# Fitting a nanobody to a winged helix domain

How can a binder cover greasy patches on a protein while satisfying the polar groups between them? This site on a winged helix DNA-binding domain-containing protein mixes aromatic rings and aliphatic side chains with lysines, amides and exposed backbone. Burying nonpolar surface is generally favorable, but a polar group that gives up its water needs a new partner.

Target sequence: MYNELDPVLSTPVRLAVVSALIKMKQADFSYLMEITKTTQGNLSHQLKKLNEAEYIEVIKTFKGNYPHTICKLTAKGRKAFEKYVEDIKKYLHL

Starting nanobody (VHH) sequence: DVQLQESGGGLVQAGGSLRLSCAASGSLDHMFSVGWWRQAPGKEREFVARIIGGEETYLADSVKGRFTISIDSAENTLALQMNRLKPEDTAVYYCFAYALDEYWGQGTQVTVSS

Co-folded model of the target and the binder:
């Protein structure tokens, strides 16, 4: 049976962000820009959507005087990603 | 995205005052932080002042006692009151906002003559 894939995780940028955060304790905005290869505005938009879904926590701080935004995966986001992986296995015949 | 537009720059004699203003397309009260940076010719951009959470103000040591930062919530503008200006305050001044990431204005020139 092909279950519907989570729409929040069904975009390349949002999936990449959550996937990276599964393996990492946290990631900052600069690193997420590097791995997603997207624009600053698009990444900001996608992080807002993940935060609104409660899949990530966003921590705003400073490193020196410069902004330093840190993202962490929530328990809800982790469960959503694990379900996504199980659902997509059917599409991939795994 | 947030758009920021500075105004109030110009030429002033040493010892004088200027008030910079920054208009924002989004609510400044909802930003994590707003502030001012400056860049003199041939130098790196340097921090001047910021407000965190609309309440906590921080100023660079070089401007403490001379500059004041404030938000006018009714007008949705950020202000920098600059008193007792010195020639070393000459720079392009940039409005700055921090939400999920950083947003910068185009800058306004402040020139302090001796």
């Amino acid at each position: 049976m092909y279950n519907e894939l989570d729409p929040v995780l069904s975009t390349p940028v949002r999936l990449a962000v959550v996937s990276a955060l599964i393996k990492m304790k946290q990631a900052d905005f600069s690193y997420l820009m590097e791995i997603t290869k997207t624009t600053q505005g698009n990444l900001s938009h996608q992080l807002k959507k993940l935060n609104e879904a409660e899949y990530i926590e966003v921590i705003k701080t400073f490193k020196g005087n410069y902004p330093h935004t840190i993202c962490k995966l929530t328990a809800k986001g982790r469960k959503a990603f694990e379900k996504y992986v199980e659902d997509i296995k059917k599409y991939l015949h795994l | 995205d947030v758009q920021l537009q500075e105004s109030g720059g110009g030429l002033v004699q040493a010892g004088g005052s200027l008030r910079l203003s920054c208009a924002a397309s989004g609510s400044l009260d909802h930003m994590f932080s707003v502030g001012w940076w400056r860049q003199a010719p041939g130098k790196e951009r340097e921090f001047v002042a910021r407000i965190i959470g609309g309440e906590e103000t921080y100023l660079a040591d070089s401007v403490k006692g001379r500059f004041t930062i404030s938000i006018d919530s009714a007008e949705n503008t950020l202000a920098l009151q600059m008193n007792r200006l010195k020639p070393e305050d000459t720079a392009v001044y940039y409005c700055f906002a921090y939400a999920l990431d950083e947003y910068w204005g185009q800058g306004t020139q402040v020139t302090v003559s001796s």

Residues are numbered sequentially along each chain, not by an antibody scheme. The target's helices contribute Phe29, Gln40, Gly41, Ser44, Leu47 and Lys48 to the site, while strands and a loop between Val58 and Thr69 supply the rest. The nanobody meets them with its binding loops, CDR1, CDR2 and CDR3, and part of its framework.

All structures and binding outcomes here are computed, and none has been measured. Each step mutates the working design, meaning the best so far, and is compared with it.

## 1. Phe32Tyr

What does adding a hydroxyl to the binder's Phe32, in CDR1, do?

Prediction: Computed binding is essentially unchanged, so the starting design stays. Both rings rest against target Lys60 and Phe62, and tyrosine adds a hydrogen bond to the Lys60 backbone. That bond may only repay the cost of displacing water.

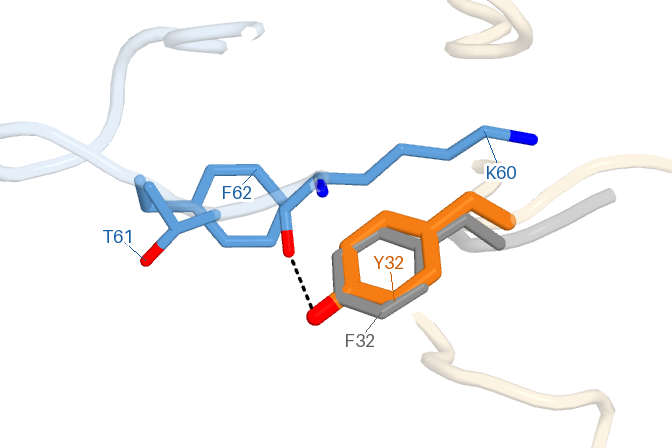
Phe32Tyr, with the old side chain in gray, the new one in orange, and target Lys60, Thr61 and Phe62 in blue. Throughout, dashed lines are the polar contacts of just the one model drawn; a bond that most other predictions lack is treated as absent in the text.

## 2. Tyr98Arg

How does arginine fare in place of Tyr98 in the binder's CDR3?

Prediction: The mutation is predicted to impair binding severely. Tyrosine lies against target Lys60, Phe62 and Pro67, and hydrogen-bonds to Thr69 and the backbone of Thr61 and His68. The variant cannot be placed reliably, but a flexible cation seems a poor substitute for a ring beside a lysine.

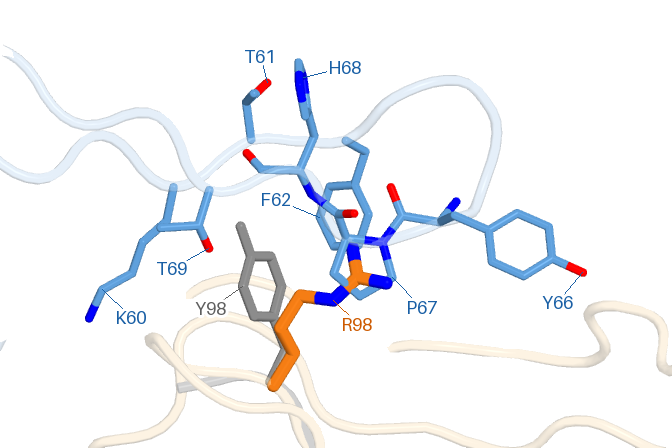
Tyr98Arg laid onto the earlier design's pose, near target Lys60, Phe62, Pro67 and Thr69.

## 3. Tyr98Trp

What if the same binder position receives tryptophan?

Prediction: Computed binding drops sharply, and Tyr98 stays. No dependable bound arrangement emerges. Aromatic character alone appears insufficient: tryptophan is larger and lacks the hydroxyl, so it probably cannot reproduce tyrosine's combination of fit and hydrogen bonding.

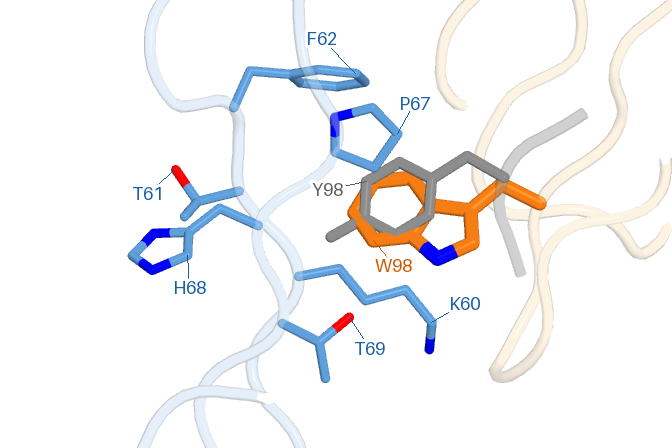
Tyr98Trp among target Lys60, Thr61, Phe62, Pro67, His68 and Thr69.

## 4. Phe32Trp

How does tryptophan do at binder position 32?

Prediction: It is expected to reduce affinity and is not kept. The larger ring still meets target Lys60 and Phe62 and also reaches Thr61. However, binder Tyr98 loses its contact with Phe62 and its hydrogen bond to the Thr61 backbone, suggesting that the bulk disturbs a more valuable neighbor.

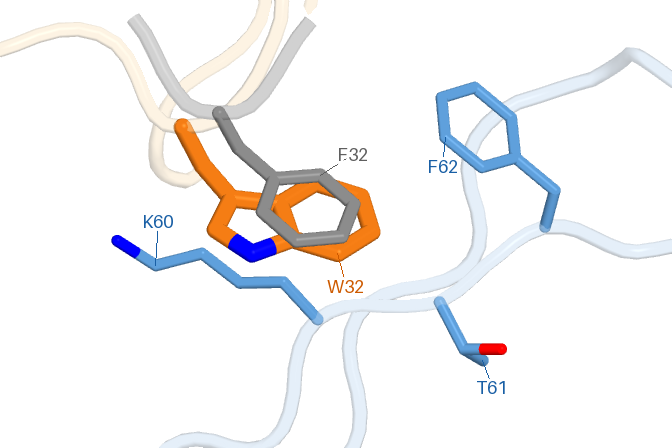
Phe32Trp beside target Lys60, Thr61 and Phe62.

## 5. Leu100Pro

What happens when proline replaces Leu100 in the binder's CDR3?

Prediction: The variant is expected to be a far weaker binder. Leucine nestles among target Ser44, Leu47, Lys48 and Val58, while its backbone hydrogen-bonds to Thr69. The proline complex is too uncertain to interpret, though shorter reach and a constrained backbone without an amide hydrogen are plausible causes.

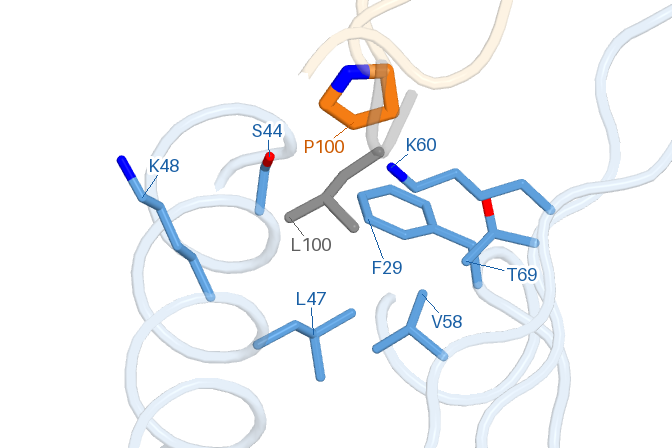
Leu100Pro with target Ser44, Leu47, Lys48, Val58 and Thr69.

## 6. Asp101Pro

What does proline do one residue along, at binder Asp101?

Prediction: Computed binding goes down, so aspartate remains. Aspartate touches target Phe29 and Gln40, whereas proline keeps only Gln40. Binder Leu100 also loses its backbone hydrogen bond to target Thr69, so proline may be reshaping the loop.

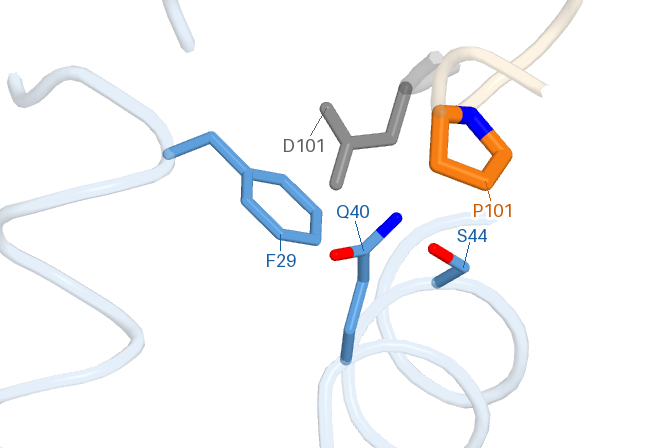
Asp101Pro near target Phe29, Gln40 and Ser44.

## 7. Ser33Lys

What follows from exchanging the binder's Ser33, in CDR1, for lysine?

Prediction: A large loss of affinity is expected, and serine is retained. It sits against target Phe62, while the lysine variant has no trustworthy placement. There may be too little room here for a long, charged side chain.

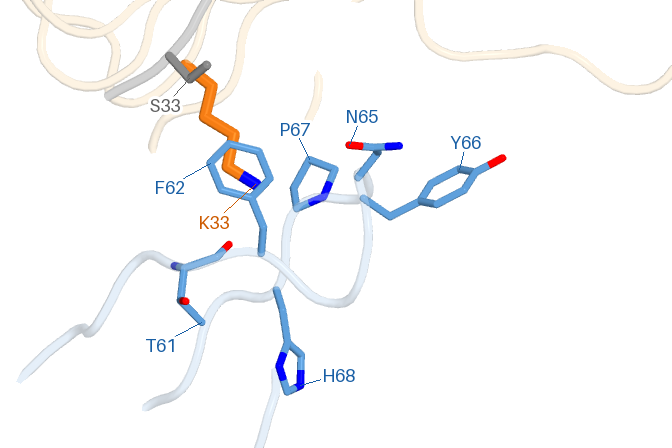
Ser33Lys laid onto the earlier design's pose, near target Phe62, Asn65, Tyr66 and Pro67.

## 8. Leu100Ile

Does it matter if binder Leu100 becomes its isomer, isoleucine?

Prediction: The mutation is expected to enhance affinity, and it joins the working design. Isoleucine keeps the contacts with target Leu47 and Lys48 and the backbone hydrogen bond to Thr69, while trading Ser44 and Val58 for Phe29. Branching closer to the backbone may fit this helical surface better, bringing hydrocarbon against an aromatic ring.

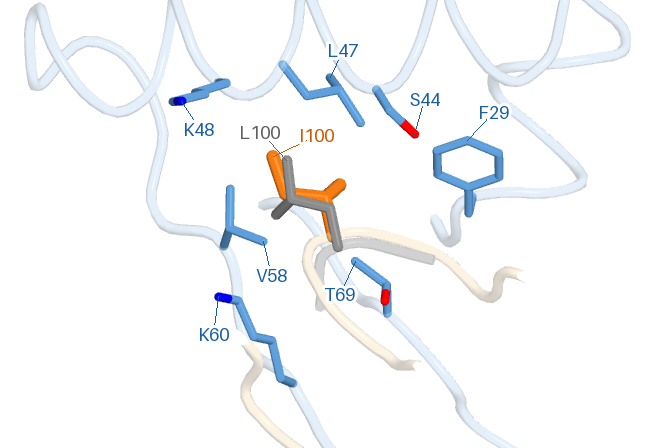
Leu100Ile with target Phe29, Ser44, Leu47, Lys48, Val58 and Thr69.

## 9. Arg50Gly

What is the effect of removing the side chain of Arg50 in the binder's CDR2?

Prediction: Computed binding falls steeply, so arginine stays. It leans on target Phe62 and hydrogen-bonds to Asn65. The glycine variant cannot be positioned with confidence, perhaps because it lacks both the long stem and the polar tip that serve these contacts.

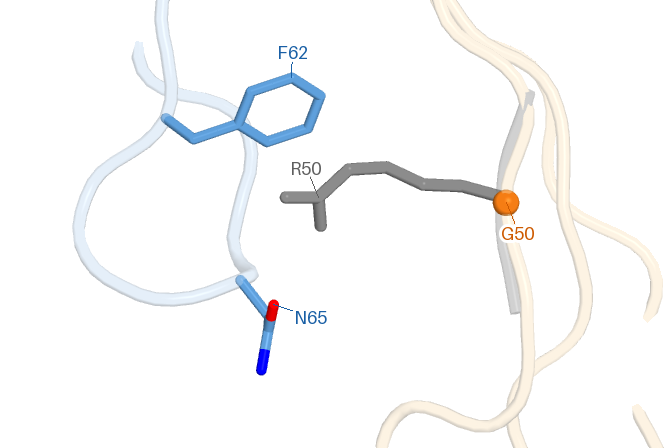
Arg50Gly laid onto the earlier design's pose, beside target Phe62 and Asn65.

## 10. Glu102Leu

What if Glu102 in the binder's CDR3 becomes a nonpolar leucine?

Prediction: Expected affinity is about the same, and the mutation is not adopted. Glutamate's backbone hydrogen bond to target Gln40 gives way to leucine contacts with Tyr66 and Pro67, while binder Phe96 loses touch with Pro67. The gains and losses may cancel.

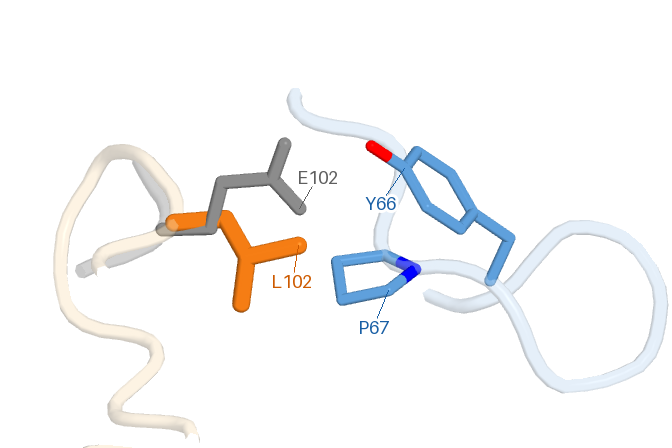
Glu102Leu next to target Tyr66 and Pro67.

## 11. Phe32Tyr/Ala99Asp/Glu102Leu

How does the binder respond when Phe32Tyr and Glu102Leu are combined with Ala99Asp in CDR3?

Prediction: Computed binding goes up, and all three are carried forward. Alanine only grazed target Lys60, whereas Asp99 forms a salt bridge with it. Binder Tyr32 hydrogen-bonds to the Lys60 backbone. Binder Leu102 meets target Tyr66 and Pro67, this time keeping the backbone bond to Gln40, while binder Phe96 again loses Pro67.

The charge pairing is an appealing explanation, since the other mutations were neutral separately. Ala99Asp is never tested alone, however, so the credit belongs to the combination.

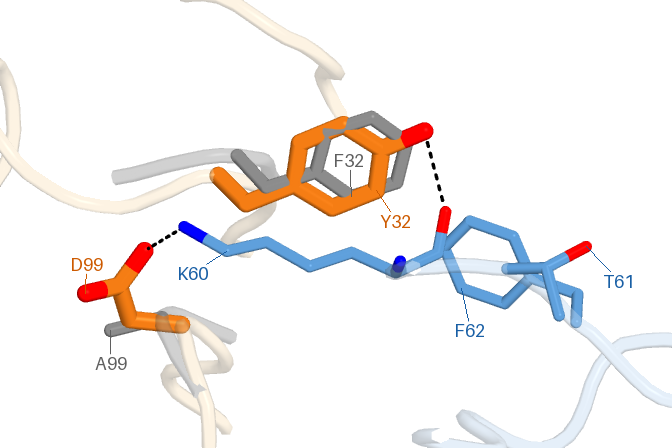
Phe32Tyr/Ala99Asp with target Lys60, Thr61 and Phe62.

## 12. Tyr103Leu

What does leucine do in place of Tyr103, at the end of the binder's CDR3?

Prediction: It is predicted to improve binding and enters the working design. Tyrosine had no consistent contact with the target, and leucine merely brushes target Gln40. The contacts do not explain this gain.

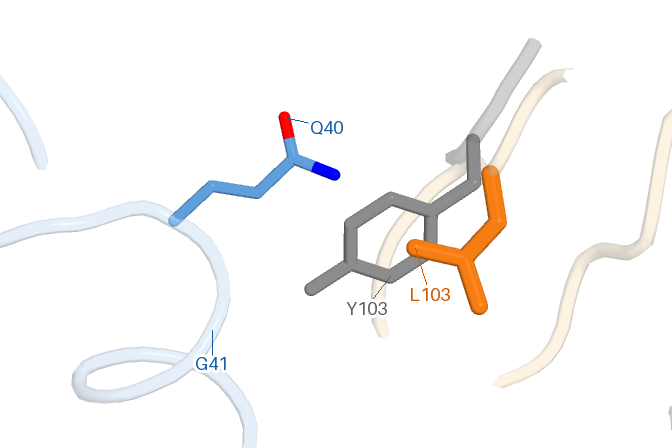
Tyr103Leu near target Gln40 and Gly41.

## 13. Arg50Lys/Tyr98Asp/Asp101Tyr

What happens when the binder takes lysine at 50, aspartate at 98 and tyrosine at 101 together?

Prediction: Computed binding is greatly reduced, and none is kept. Lys50 preserves arginine's contacts with target Phe62 and Asn65. Asp98 forms a salt bridge with target Lys60 and still touches Pro67, but loses Phe62 and tyrosine's hydrogen bonds. Tyr101 lacks the hydrogen bonds that Asp101 now makes to target Gln40 and Ser44.

Elsewhere, binder Asp99 shifts its salt bridge from target Lys60 to Lys48, and binder Leu102 loses its backbone bond to Gln40. The lost hydrogen bonds probably matter, but no single mutation can be blamed.

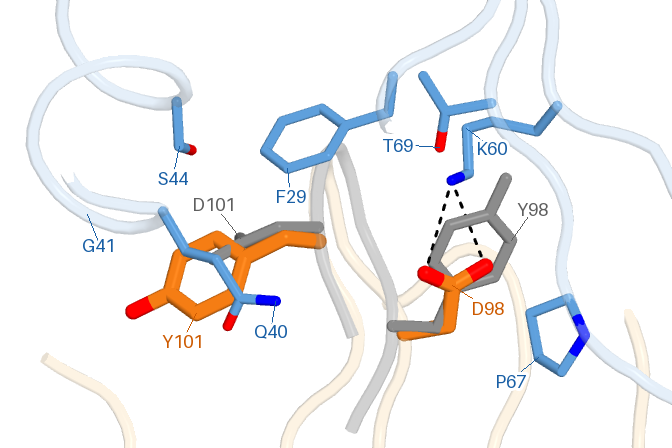
Tyr98Asp/Asp101Tyr with target Phe29, Gln40, Ser44, Lys60, Pro67 and Thr69.

## 14. Tyr32Val

What if the ring at binder position 32 gives way to valine?

Prediction: Computed binding holds roughly level, and Tyr32 stays. In the working design, tyrosine touches target Lys60 and Phe62, although its earlier hydrogen bond no longer appears. Valine keeps only Lys60, suggesting that contact with Phe62 from this position adds little.

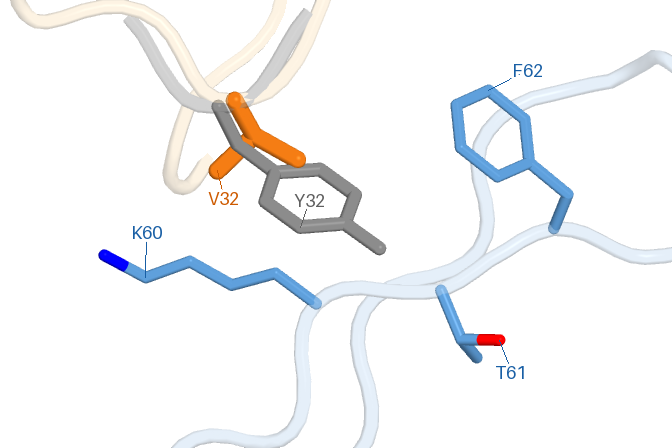
Tyr32Val beside target Lys60, Thr61 and Phe62.

## 15. Tyr32Glu

How does a negatively charged glutamate fare at that binder position?

Prediction: No clear change in affinity is expected, so the working design stands. Glutamate loses target Phe62 and lies against Lys60 without forming a salt bridge. Placing opposite charges near each other does not ensure that they pair.

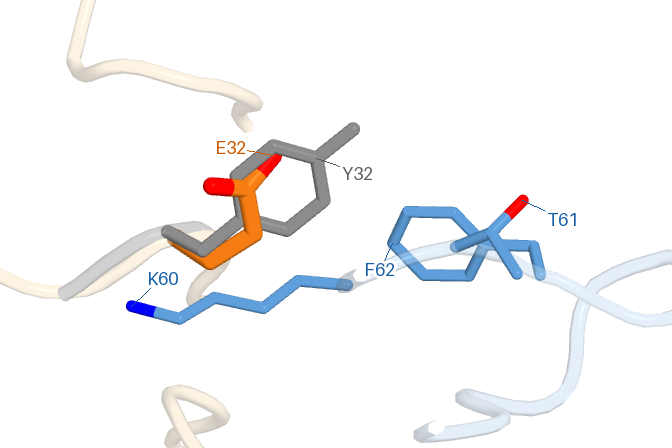
Tyr32Glu near target Lys60, Thr61 and Phe62.

## 16. Ile100Ala

What results from shortening binder Ile100 to alanine?

Prediction: This is expected to be a much weaker binder, and isoleucine remains. Alanine retains the backbone hydrogen bond to target Thr69 but loses the contacts with Phe29, Ser44, Leu47 and Lys48. Binder Asp101 also loses its hydrogen bond to target Gln40. Filling this space appears important, and may also steady the neighboring residue.

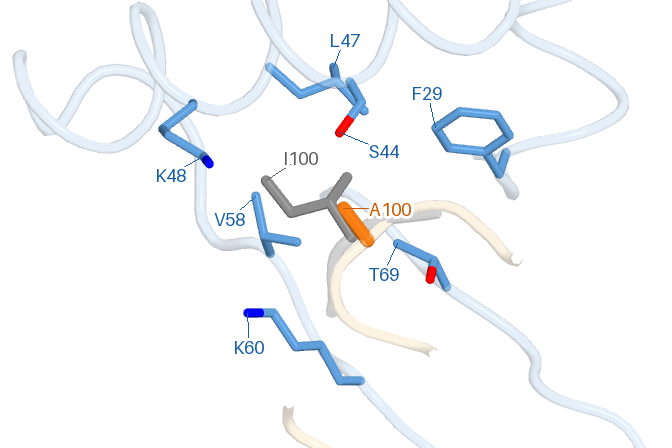
Ile100Ala with target Phe29, Ser44, Leu47, Lys48 and Thr69.

## 17. Asp101Phe

How does phenylalanine compare with aspartate at binder position 101?

Prediction: It is predicted to impair binding and is set aside. The ring keeps contact with target Phe29, Gln40 and Ser44 and adds Gly41, but cannot make aspartate's hydrogen bonds. Binder Tyr98 loses its bond to the target His68 backbone, and binder Leu102 its bond to Gln40. A new salt bridge from binder Asp99 to target Lys48 apparently fails to compensate.

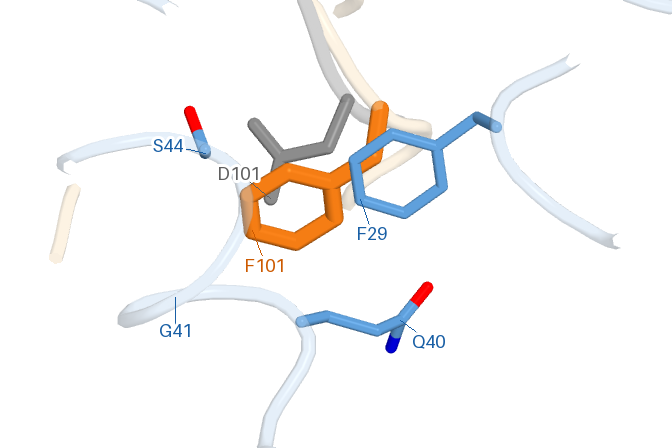
Asp101Phe among target Phe29, Gln40, Gly41 and Ser44.

## 18. Ile52Glu/Asp99Trp/Leu102Ile

What comes of combining Ile52Glu in the binder's CDR2 with Asp99Trp and Leu102Ile in CDR3?

Prediction: Computed binding goes down, and the set is dropped. Glu52 still touches target Phe62, and Ile102 keeps leucine's contacts. Trp99 rests against target Lys60 but cannot form the salt bridge. Binder Tyr98 also loses its bond to the target His68 backbone, and binder Asp101 separates from target Ser44. These losses, or a charge placed beside Phe62, could contribute, but the mutations' effects cannot be separated.

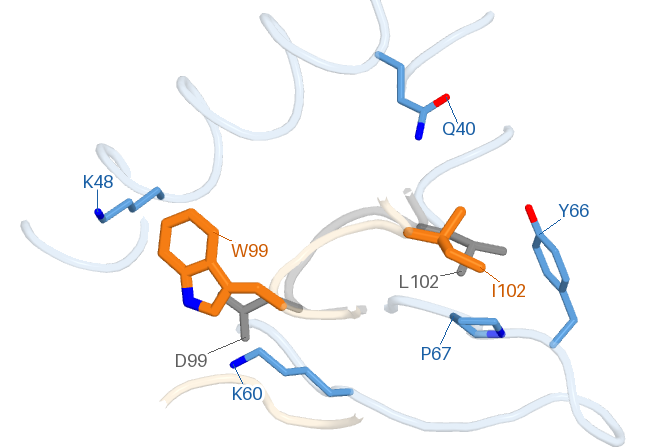
Asp99Trp/Leu102Ile with target Gln40, Lys48, Lys60, Tyr66 and Pro67.

## 19. Tyr32Phe

What happens if binder position 32 returns to phenylalanine?

Prediction: Computed binding is effectively unchanged, and Tyr32 is kept. Either ring contacts target Lys60 and Phe62, so the hydroxyl seems dispensable here, as it did in step 1.

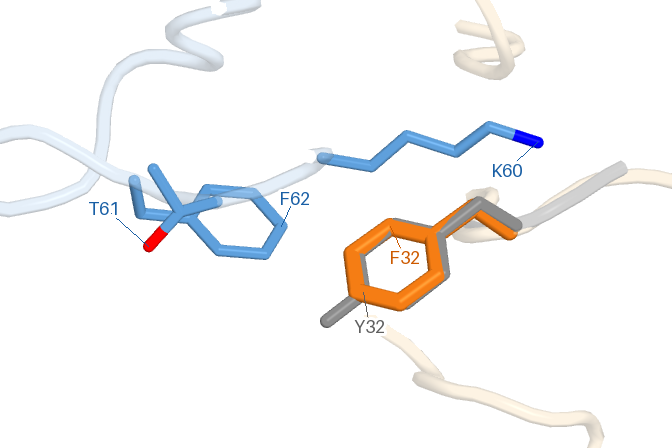
Tyr32Phe beside target Lys60, Thr61 and Phe62.

## The resulting design

The best design is the one reached in step 12, carrying Phe32Tyr/Ala99Asp/Leu100Ile/Glu102Leu/Tyr103Leu. Its predicted binding is greatly improved over the start, and its interface is modelled with confidence.

Final sequence: DVQLQESGGGLVQAGGSLRLSCAASGSLDHMYSVGWWRQAPGKEREFVARIIGGEETYLADSVKGRFTISIDSAENTLALQMNRLKPEDTAVYYCFAYDIDLLWGQGTQVTVSS

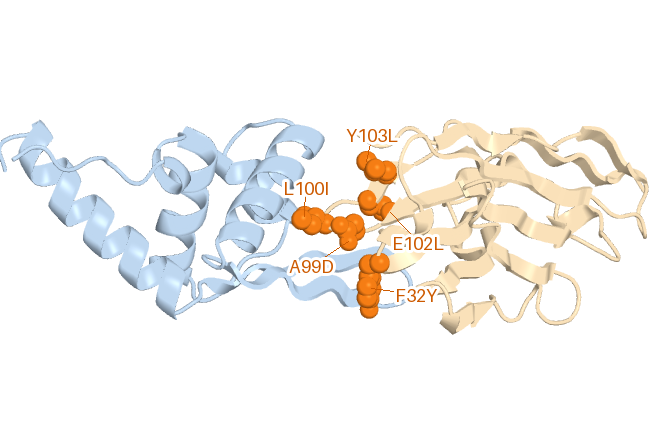
The whole final complex, with the target in pale blue, the binder in pale orange, and side chains that differ from the start as orange spheres.

## What this target wants from a binder

The predictions favor a CDR3 that links the target's strands to its helices. At binder position 98 they favor tyrosine, which combines ring contacts with hydrogen bonds to the strands. Position 100 suits a substantial branched hydrocarbon, isoleucine more than leucine, against target Phe29, Leu47 and Lys48. Position 101 suits aspartate, which hydrogen-bonds to target Gln40 and Ser44.

Around this core, the models favor a long side chain with a polar tip at binder position 50, such as arginine, reaching target Phe62 and Asn65. Binder Asp99, paired with target Lys60, and Leu102, against target Tyr66 and Pro67, are supported only as part of a combination. Binder Leu103 is favored for unclear reasons. The binder's Trp37, Phe47 and Ile52 also touch the target, but their individual importance is untested. Position 32 is permissive, accepting phenylalanine, tyrosine, valine or glutamate.

The predictions argue against replacing binder Tyr98, cutting back the side chains at 50 or 100, and placing proline at 100 or 101. They also disfavor lysine at 33, tryptophan at 32 and phenylalanine at 101. Those last two mutations touch more of the target yet lower computed binding, so the models favor added contact that leaves the existing hydrogen bonds intact.